# Questions at the interface: a nanobody on a plant cyclin domain

The target is a cyclin C-terminal domain-containing protein from flowering plants (Mesangiospermae). The binder is a nanobody.

Target sequence: MENSILEKLGWTLTVPTAYHFLVRFIKAAVADKELENMVFYLAELGLMQYAMLQYCPSMFAASSVYAAKCALKNTPLWNETLKNYTGFCECQLIECARQLESFHSEAA

Starting nanobody sequence: QVQLQESGGGLVQAGGSLRLSCAASRSIDNALALNWYRQPPGMQRELVATIGHQGTTIYADSVKGRFTISRDRARNTVYLQMNSLKPEDTGVYYCNAGYFDKEEYEVDDYWGQGTQVTVSS

A model of the two together, with the target as the first chain:
């Protein structure tokens, strides 16, 4: 019973904050339009998923950029600029990104 | 500055339907997300539905299967179709839009004034 209330409150707080981090990290990735669109698409799929509430908005946003780069084979997948700017190394993003890829596969 | 104006609220019996509209004063093509929130009496505002720039729709579990968010880019309007309404859906419904400022890489958030929805048992 209480899980539904916690999910609502967490989702309400996470969704607006995630977009703010997404645009900052898209800048840091020097994203072209294709990458930018993929980042927003994957993030949108993730934001509806209960499991994504376990990640703070900044980690969710960084993982969305990483997952989009993986999907588009946009190498390097994660460089020092992204590591320093986001505060996350590639290893910290892999699990969230894997889940985003799974949601993407299911939506296709 | 973007103005958002909600309409379509009112009093409806449980099981009924309402369609909310939110007209934007600027093109919604630049909006990253178009959202409906609601504030039940005595409670905090909660996110009900989102439609993202790419067209992905997201719903709170409490409204899935009953509510549908959509948009009309030509009319700069976002809609919330609310079916099978319950007394717990009662509240003030707010339109919200996050516009991408590509010069500053920021999201500019705009809110409507709200429209009352009352669902009687």
């Amino acid at each position: 019973m209480e899980n539904s209330i916690l999910e609502k409150l967490g989702w309400t707080l996470t969704v607006p904050t995630a977009y703010h981090f997404l645009v900052r990290f898209i800048k840091a990735a020097v994203a072209d339009k294709e990458l930018e669109n993929m980042v927003f698409y994957l993030a949108e799929l993730g934001l509806m998923q209960y499991a994504m509430l376990q990640y703070c908005p900044s980690m969710f946003a960084a993982s969305s950029v990483y997952a989009a780069k993986c999907a588009l084979k946009n190498t390097p997948l994660w460089n020092e600029t992204l590591k320093n700017y986001t505060g996350f190394c590639e290893c910290q993003l892999i699990e969230c990104a894997r889940q985003l890829e799974s949601f993407h596969s299911e939506a296709a | 500055q973007v103005q958002l104006q909600e309409s379509g609220g009112g009093l409806v019996q449980a099981g009924g339907s309402l369609r909310l509209s939110c007209a934007a004063s600027r093109s919604i093509d630049n909006a990253l997300a178009l959202n409906w929130y609601r504030q039940p009496p005595g409670m905090q505002r909660e996110l009900v539905a989102t439609i993202g720039h790419q067209g992905t729709t997201i719903y709170a579990d409490s409204v899935k299967g009953r509510f549908t968010i959509s948009r009309d880019r030509a009319r700069n309007t976002v809609y919330l179709q609310m079916n099978s309404l319950k007394p717990e859906d009662t509240g003030v419904y707010y339109c919200n839009a996050g516009y991408f400022d590509k010069e500053e890489y920021e999201v500019d958030d705009y809110w409507g004034q709200g429209t009352q929805v009352t669902v009687s048992s």

Residues are numbered sequentially along each chain. The target's site is mostly helical. In the starting complex, its Tyr19, Val23 and Phe40 offer nonpolar surface to the binder's CDR1 and CDR3, while its Glu44, Leu47 and Met48 face CDR2. Target Glu44 accounts for much of the polar contact. The structures and the binding effects described here all come from computer prediction, not from laboratory measurement.

## CDR2 and its neighbours over Trp11 and Glu44

Problem: What is the predicted binding outcome of T50D/F100I, one substitution in CDR2 and one in CDR3?

Solution: A large predicted reduction, so the starting design remains the parent. There, binder Thr50 only grazes target Val15, while binder Phe100 rests against target Val23. With Asp50 and Ile100 the model finds no dependable placement, so the new contacts can't be read. A charge at 50, next to nonpolar surface, may be part of the trouble, but the pair is not separated.

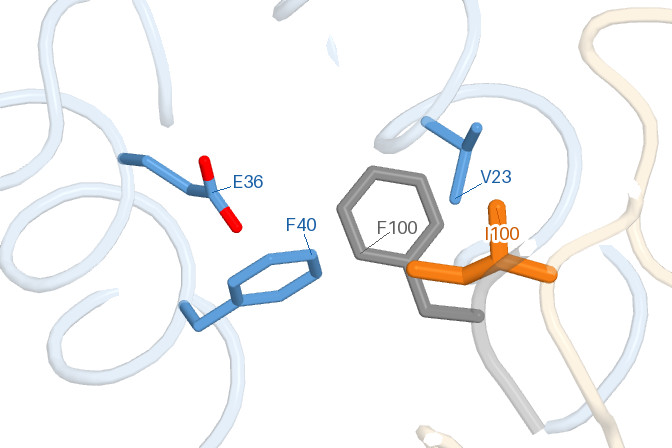
Close-up of F100I with target Val23, Glu36 and Phe40; the old side chain is gray, the new one orange and the target's residues blue. Only one of the repeated predictions is pictured each time, with dashes for its possible hydrogen bonds; the text goes by what most predictions agree on, which may be fewer bonds.

Problem: I wonder if you could help me understand the effect of T56N/I58L, both in CDR2, on how well the binder recognises the target.

Solution: Predicted recognition improves plainly, and this design becomes the parent. Thr56 already hydrogen-bonds to target Glu44; Asn56 keeps such a bond, adds one from its backbone, and also reaches Met48. Position 58 exchanges Leu47 for Trp11 and Tyr50 while holding Met48. Elsewhere, binder Phe100 gains target Phe40, and Ala33 gives up Tyr19. The broader CDR2 contact plausibly helps, though credit can't be divided.

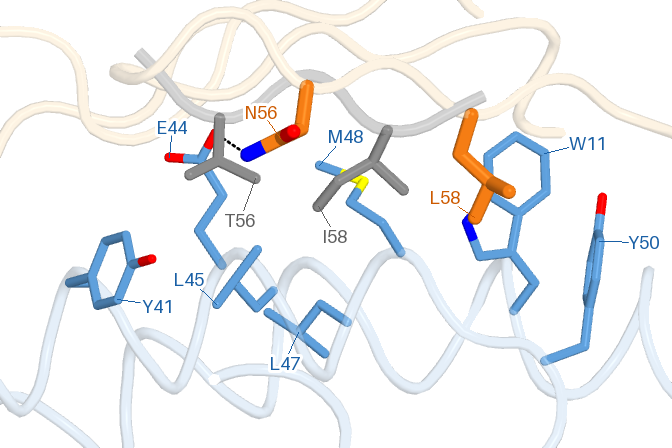
Close-up of T56N/I58L with target Trp11, Tyr41, Glu44, Leu45, Leu47, Met48 and Tyr50.

Problem: What does L32N/G55L/N56D/V107A, spread over all three CDRs, do to the binder's predicted affinity for the target?

Solution: Lowers it, by a large predicted margin; the parent stays. In the parent, Leu32 covers target Tyr19 and Phe40, Val107 lies against Tyr19, His20 and Val23, Asn56 bonds to Glu44, and Gly55 merely brushes Glu44. The changed design has no trustworthy pose. Asp56 would bring a negative charge towards negative Glu44, a likely but unproven contributor among four changes.

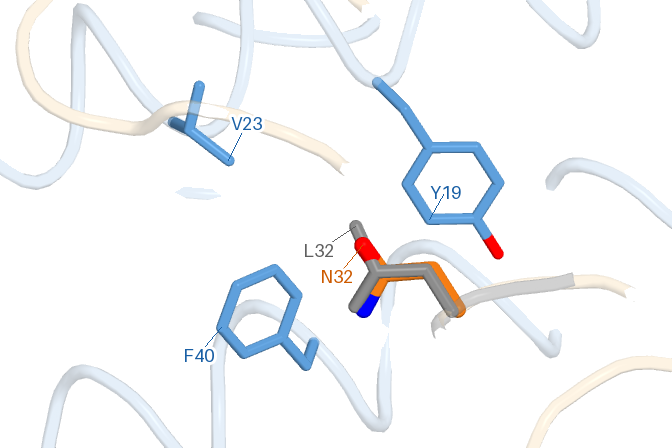
Close-up of L32N, laid onto the earlier design's pose, with target Tyr19, Val23 and Phe40.

Problem: What is the predicted binding outcome of T50S/G55F, both in CDR2?

Solution: A plain predicted reduction, and the parent is kept. Thr50 now touches target Trp11 and Met48; Ser50 only skims Val15. Phe55 makes no more of Glu44 than glycine did. Asn56 loses its backbone hydrogen bond to Glu44 and Leu58 loses Met48, while His53 and Gln54 gain Phe40. A large ring at 55 that finds no new partner may be one cost.

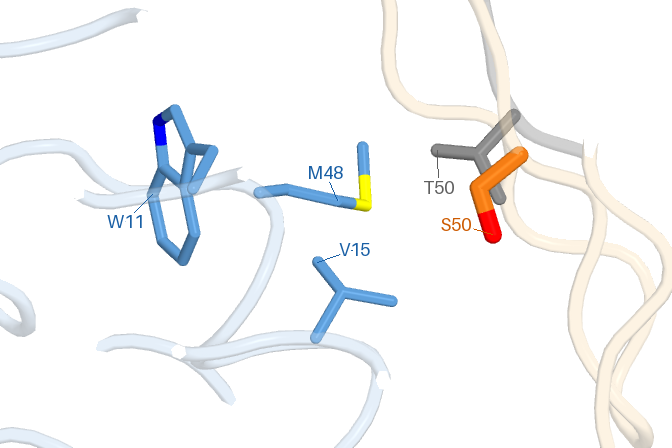
Close-up of T50S with target Trp11, Val15 and Met48.

## CDR2 at Glu44, with CDR3 at His20 and Val23

Problem: I wonder if you could help me understand the effect of Q54K/E106L, in CDR2 and CDR3, on how well the binder recognises the target.

Solution: Predicted recognition suffers badly, and the parent stands. Gln54 lies against target Tyr41 and Glu44 and gives Glu44 a backbone hydrogen bond; Glu106 scarcely meets Val23. No reliable pose emerges for Lys54 and Leu106. A positive charge near Glu44 might have looked favourable, so the contacts leave this result unexplained.

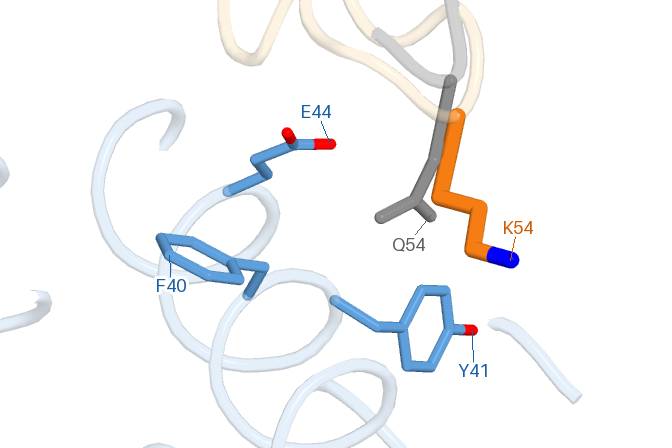
Close-up of Q54K with target Phe40, Tyr41 and Glu44.

Problem: What does G52S/T57K, both in CDR2, do to the binder's predicted affinity for the target?

Solution: Lowers it plainly in the prediction, so the parent holds. Gly52 only skirts target Glu44 and Met48, whereas Ser52 hydrogen-bonds to Glu44. Lys57 stays at the edge of Met48, as Thr57 did. But His53 and Asn56 both lose backbone hydrogen bonds to Glu44, and Gln54 leaves Tyr41. One new bond probably doesn't repay those losses, even with Tyr105 newly bonded to Glu36.

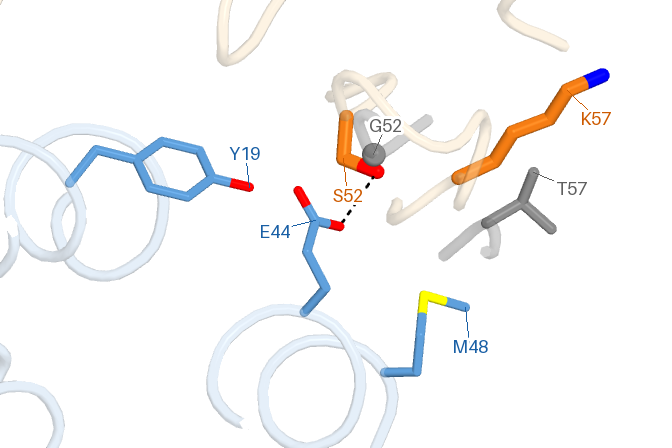
Close-up of G52S/T57K with target Tyr19, Glu44 and Met48.

Problem: What is the predicted binding outcome of N56L/V107E, in CDR2 and CDR3?

Solution: A large predicted reduction; the parent is unchanged. Asn56 hydrogen-bonds to target Glu44 and touches Met48, and Val107 sits on Tyr19, His20 and Val23. The model can't place the new design with confidence. A charged Glu107 seems poorly matched to the nonpolar surface of Val23, though Leu56 may matter just as much.

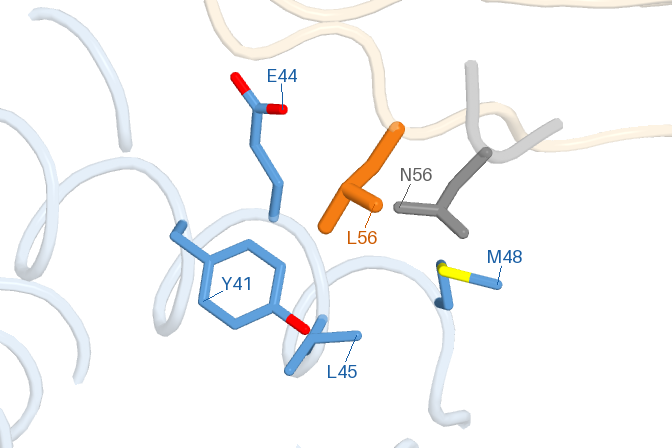
Close-up of N56L with target Tyr41, Glu44, Leu45 and Met48.

Problem: I wonder if you could help me understand the effect of G52A/L58I/F100L/E106D, across CDR2 and CDR3, on how well the binder recognises the target.

Solution: Predicted recognition suffers severely, and the parent remains. Leu58 touches target Trp11, Met48 and Tyr50, and Phe100 touches Val23 and Phe40; Gly52 and Glu106 contribute little. The replacements yield no dependable pose. Leu100 lacks the aromatic ring that met Val23 and Phe40, a possible cause, but four changes came together.

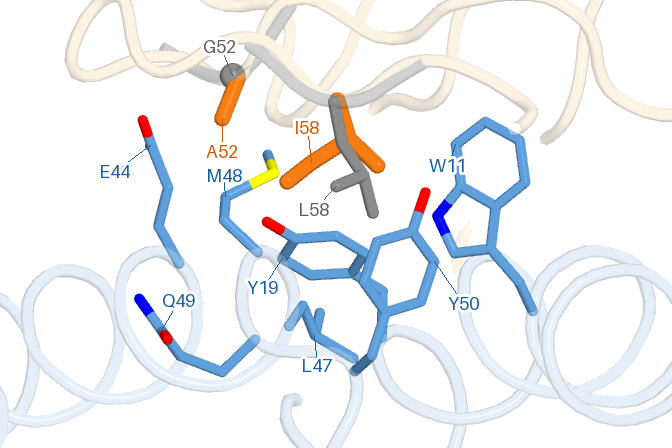
Close-up of G52A/L58I, laid onto the earlier design's pose, with target Trp11, Tyr19, Glu44, Leu47, Met48, Gln49 and Tyr50.

Problem: What does Q54M/D109G, in CDR2 and CDR3, do to the binder's predicted affinity for the target?

Solution: Lowers it, a plain predicted loss, and the parent stays. Met54 keeps every contact of Gln54, including the backbone hydrogen bond to target Glu44, and adds Phe40. Asp109 hydrogen-bonds to target His20; Gly109 has no steady contact at all. Removing that whole acidic side chain is the likelier cost, though the pair isn't separated.

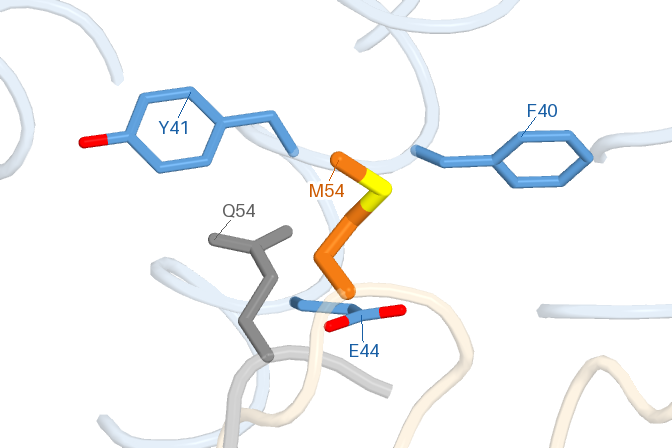
Close-up of Q54M with target Phe40, Tyr41 and Glu44.

## Asn56 and the CDR3 tip near Glu36

Problem: What is the predicted binding outcome of N56K/F100Y, in CDR2 and CDR3?

Solution: A large predicted reduction, leaving the parent in place. Lys56 still lies against target Glu44 and Met48 and adds Leu45, but both of Asn56's hydrogen bonds to Glu44 disappear. Tyr100 keeps Val23 and Phe40 and gains both packing and a hydrogen bond with Glu36. Suspicion therefore falls on the lost bonds at 56, without proof.

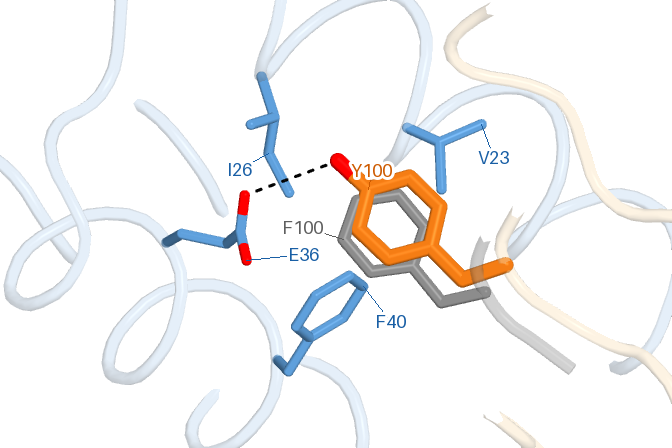
Close-up of F100Y with target Val23, Ile26, Glu36 and Phe40.

Problem: I wonder if you could help me understand the effect of N56Q/D109E, in CDR2 and CDR3, on how well the binder recognises the target.

Solution: Predicted recognition suffers greatly; the parent is retained. Asn56 bonds to target Glu44 and Asp109 to target His20. Each replacement keeps the same chemical group on a longer side chain, yet the model offers no confident placement. Nothing in the contacts explains so large a drop.

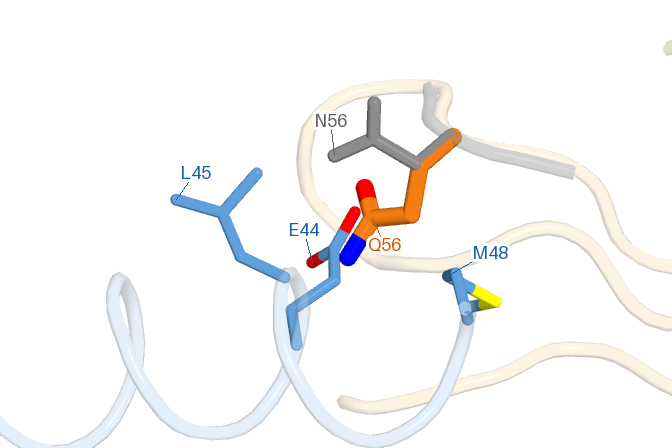
Close-up of N56Q, laid onto the earlier design's pose, with target Glu44, Leu45 and Met48.

Problem: What does N56Y/V107I, in CDR2 and CDR3, do to the binder's predicted affinity for the target?

Solution: Lowers it plainly, by prediction, so the parent holds. Tyr56 keeps the backbone hydrogen bond to target Glu44 and adds Leu45, but the side-chain bond is gone. Ile107 meets the same Tyr19, His20 and Val23 as valine. The binder also shifts on the target, and Asp61 leaves Ser4. Bulk in place of a hydrogen bond at 56 may be a poor exchange.

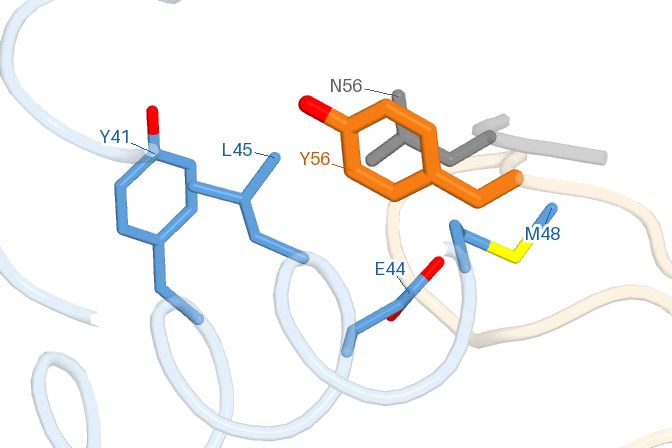
Close-up of N56Y with target Tyr41, Glu44, Leu45 and Met48.

Problem: What is the predicted binding outcome of G52L/F100Y/K102R/D109E, one substitution in CDR2 and three in CDR3?

Solution: A plain predicted improvement, and this design becomes the new parent. Leu52 covers target Tyr19, Glu44 and Leu47, where glycine barely reached. Tyr100 adds packing and a hydrogen bond to Glu36. Arg102 forms a salt bridge with Glu36, despite lying near like-charged Lys33. Against this, Glu109 only grazes His20, losing Asp109's bond, and Asn56 loses its backbone bond to Glu44. The added polar contact with Glu36 probably helps, but no single change can claim the gain.

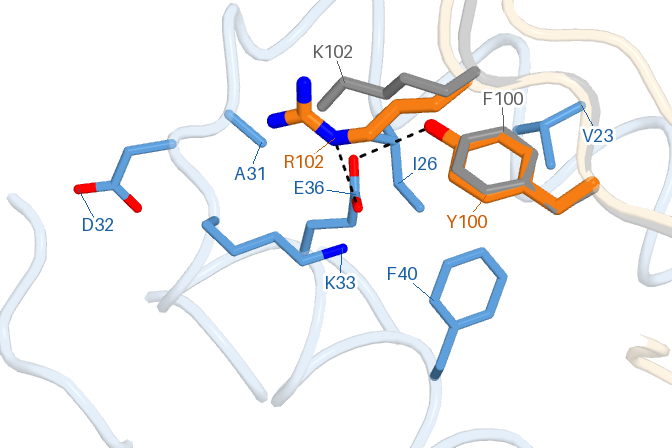
Close-up of F100Y/K102R with target Val23, Ile26, Ala31, Asp32, Lys33, Glu36 and Phe40.

## Both loops along the helices

Problem: I wonder if you could help me understand the effect of N56S/L58N/Y100F/Y105H, in CDR2 and CDR3, on how well the binder recognises the target.

Solution: Predicted recognition suffers heavily, and the parent stays. Its Asn56 bonds to target Glu44, Leu58 covers Trp11 and Met48, Tyr100 bonds to Glu36, and Tyr105 rests on Ile26 and Lys27. None of the replacements can be placed reliably. Polar Asn58 looks ill suited to Trp11 and Met48, one possible reason among four changes.

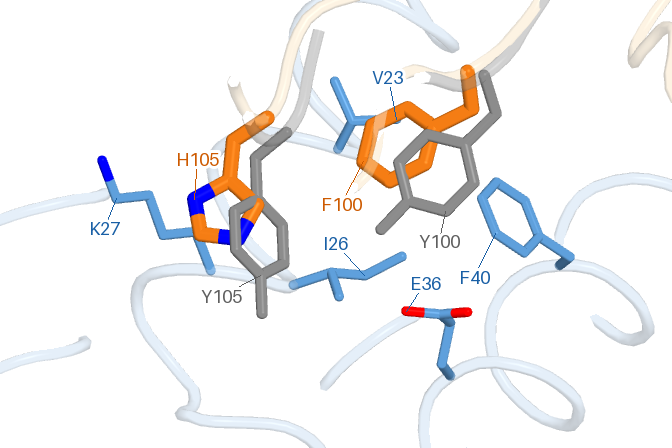
Close-up of Y100F/Y105H, laid onto the earlier design's pose, with target Val23, Ile26, Lys27, Glu36 and Phe40.

Problem: What does N56T/R102K, in CDR2 and CDR3, do to the binder's predicted affinity for the target?

Solution: Lowers it, a plain predicted loss; the parent is kept. Thr56 actually makes more of target Glu44, adding a backbone hydrogen bond and packing. Lys102 keeps the salt bridge with Glu36 but not the packing against it. The binder shifts, and Gln54 loses Tyr41. Reduced packing around 102 may contribute, but the contacts don't settle it.

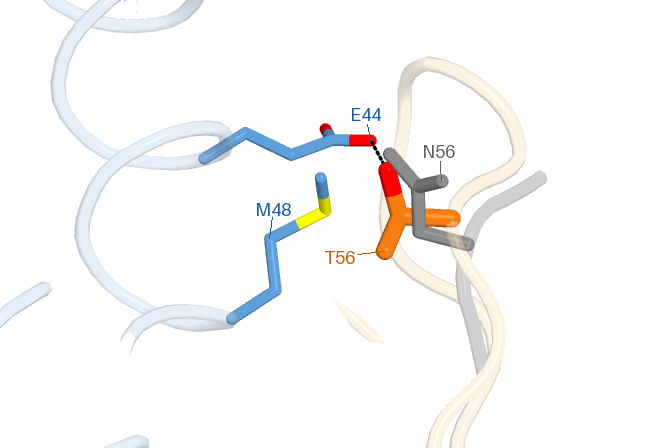
Close-up of N56T with target Glu44 and Met48.

Problem: What is the predicted binding outcome of T50V/Q54L/L58I/Y105V, across CDR2 and CDR3?

Solution: A plain predicted reduction, and the parent remains. Thr50 and Leu58 both touch target Trp11; Val50 has no steady contact, and Ile58 retains only Met48. Leu54 reproduces Gln54's contacts, backbone hydrogen bond included. Val105 exchanges Ile26 for Val23 and keeps Lys27. Losing Trp11 from two positions is the most visible change and a plausible cause.

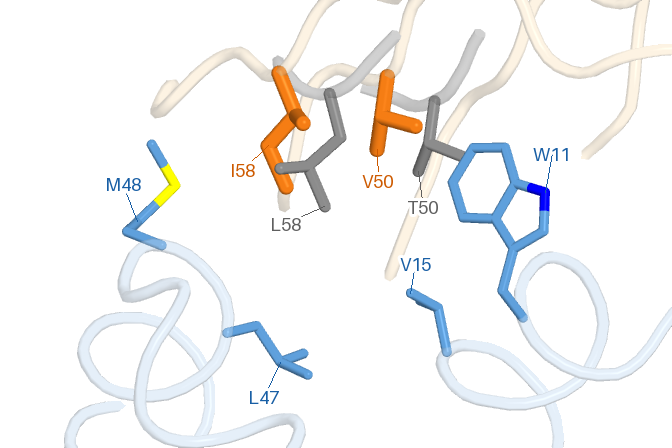
Close-up of T50V/L58I with target Trp11, Val15, Leu47 and Met48.

Problem: I wonder if you could help me understand the effect of L32E/G55L/L58F/V107L, across all three CDRs, on how well the binder recognises the target.

Solution: Predicted recognition suffers badly, and the parent stands. Glu32 still lies on target Tyr19 and Phe40, Leu107 keeps all of valine's partners, and Leu55 just brushes Glu44. Phe58 gives up Trp11 for Leu47. The binder shifts, and Tyr105 gains Val30 and a hydrogen bond to the backbone of Ala31. A charge at 32 between two aromatic residues may be costly, but the effects stay entangled.

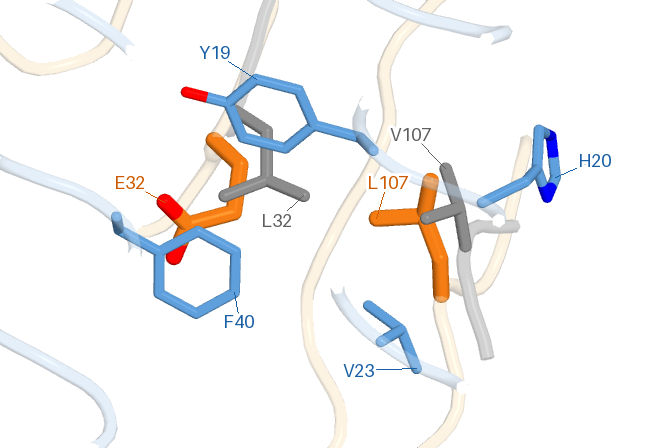
Close-up of L32E/V107L with target Tyr19, His20, Val23 and Phe40.

## The whole interface

The best design overall is the one carrying T56N/I58L and G52L/F100Y/K102R/D109E. It is predicted to bind far better than the starting nanobody, with moderate confidence in its modelled interface.

Final nanobody sequence: QVQLQESGGGLVQAGGSLRLSCAASRSIDNALALNWYRQPPGMQRELVATILHQGNTLYADSVKGRFTISRDRARNTVYLQMNSLKPEDTGVYYCNAGYYDREEYEVDEYWGQGTQVTVSS

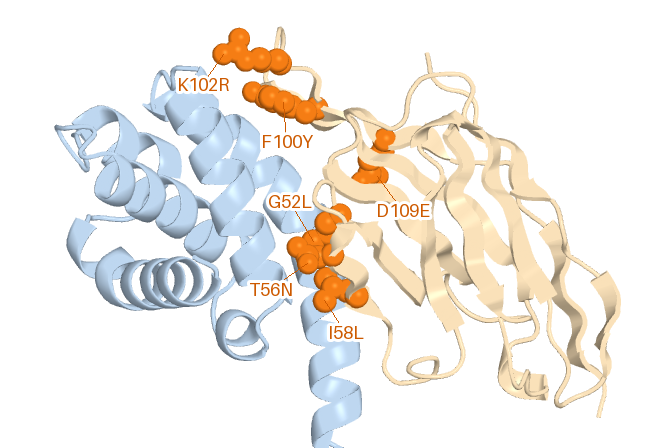
The whole final complex, with the target pale blue, the binder pale orange and the side chains that differ from the start shown as orange spheres.

What does this target want from a binder? The predictions favor a nonpolar CDR2 surface beside a polar contact to target Glu44. Leucine at 52 and 58 supplies the first, meeting Tyr19, Leu47, Trp11 and Met48 between them. Asparagine at 56 supplies the second; every replacement tried there came in a losing design, though always with other changes. Threonine at 50 and glutamine at 54 are also best left alone on this evidence.

In CDR3, position 100 favors an aromatic side chain, with tyrosine able to reach Glu36 as well as Val23 and Phe40. Arginine at 102 suits negative Glu36. Valine at 107 fits Tyr19, His20 and Val23; isoleucine and leucine keep those contacts but appear only in losing designs. Position 109 is less clear: glutamate features in both a losing and a winning design, while glycine loses contact altogether.

The predictions advise against acidic residues at 32, 50, 56 and 107, and against bulk at 55, where leucine and phenylalanine gain nothing. Because no substitution was tested alone, each of these is a preference to check, not a rule.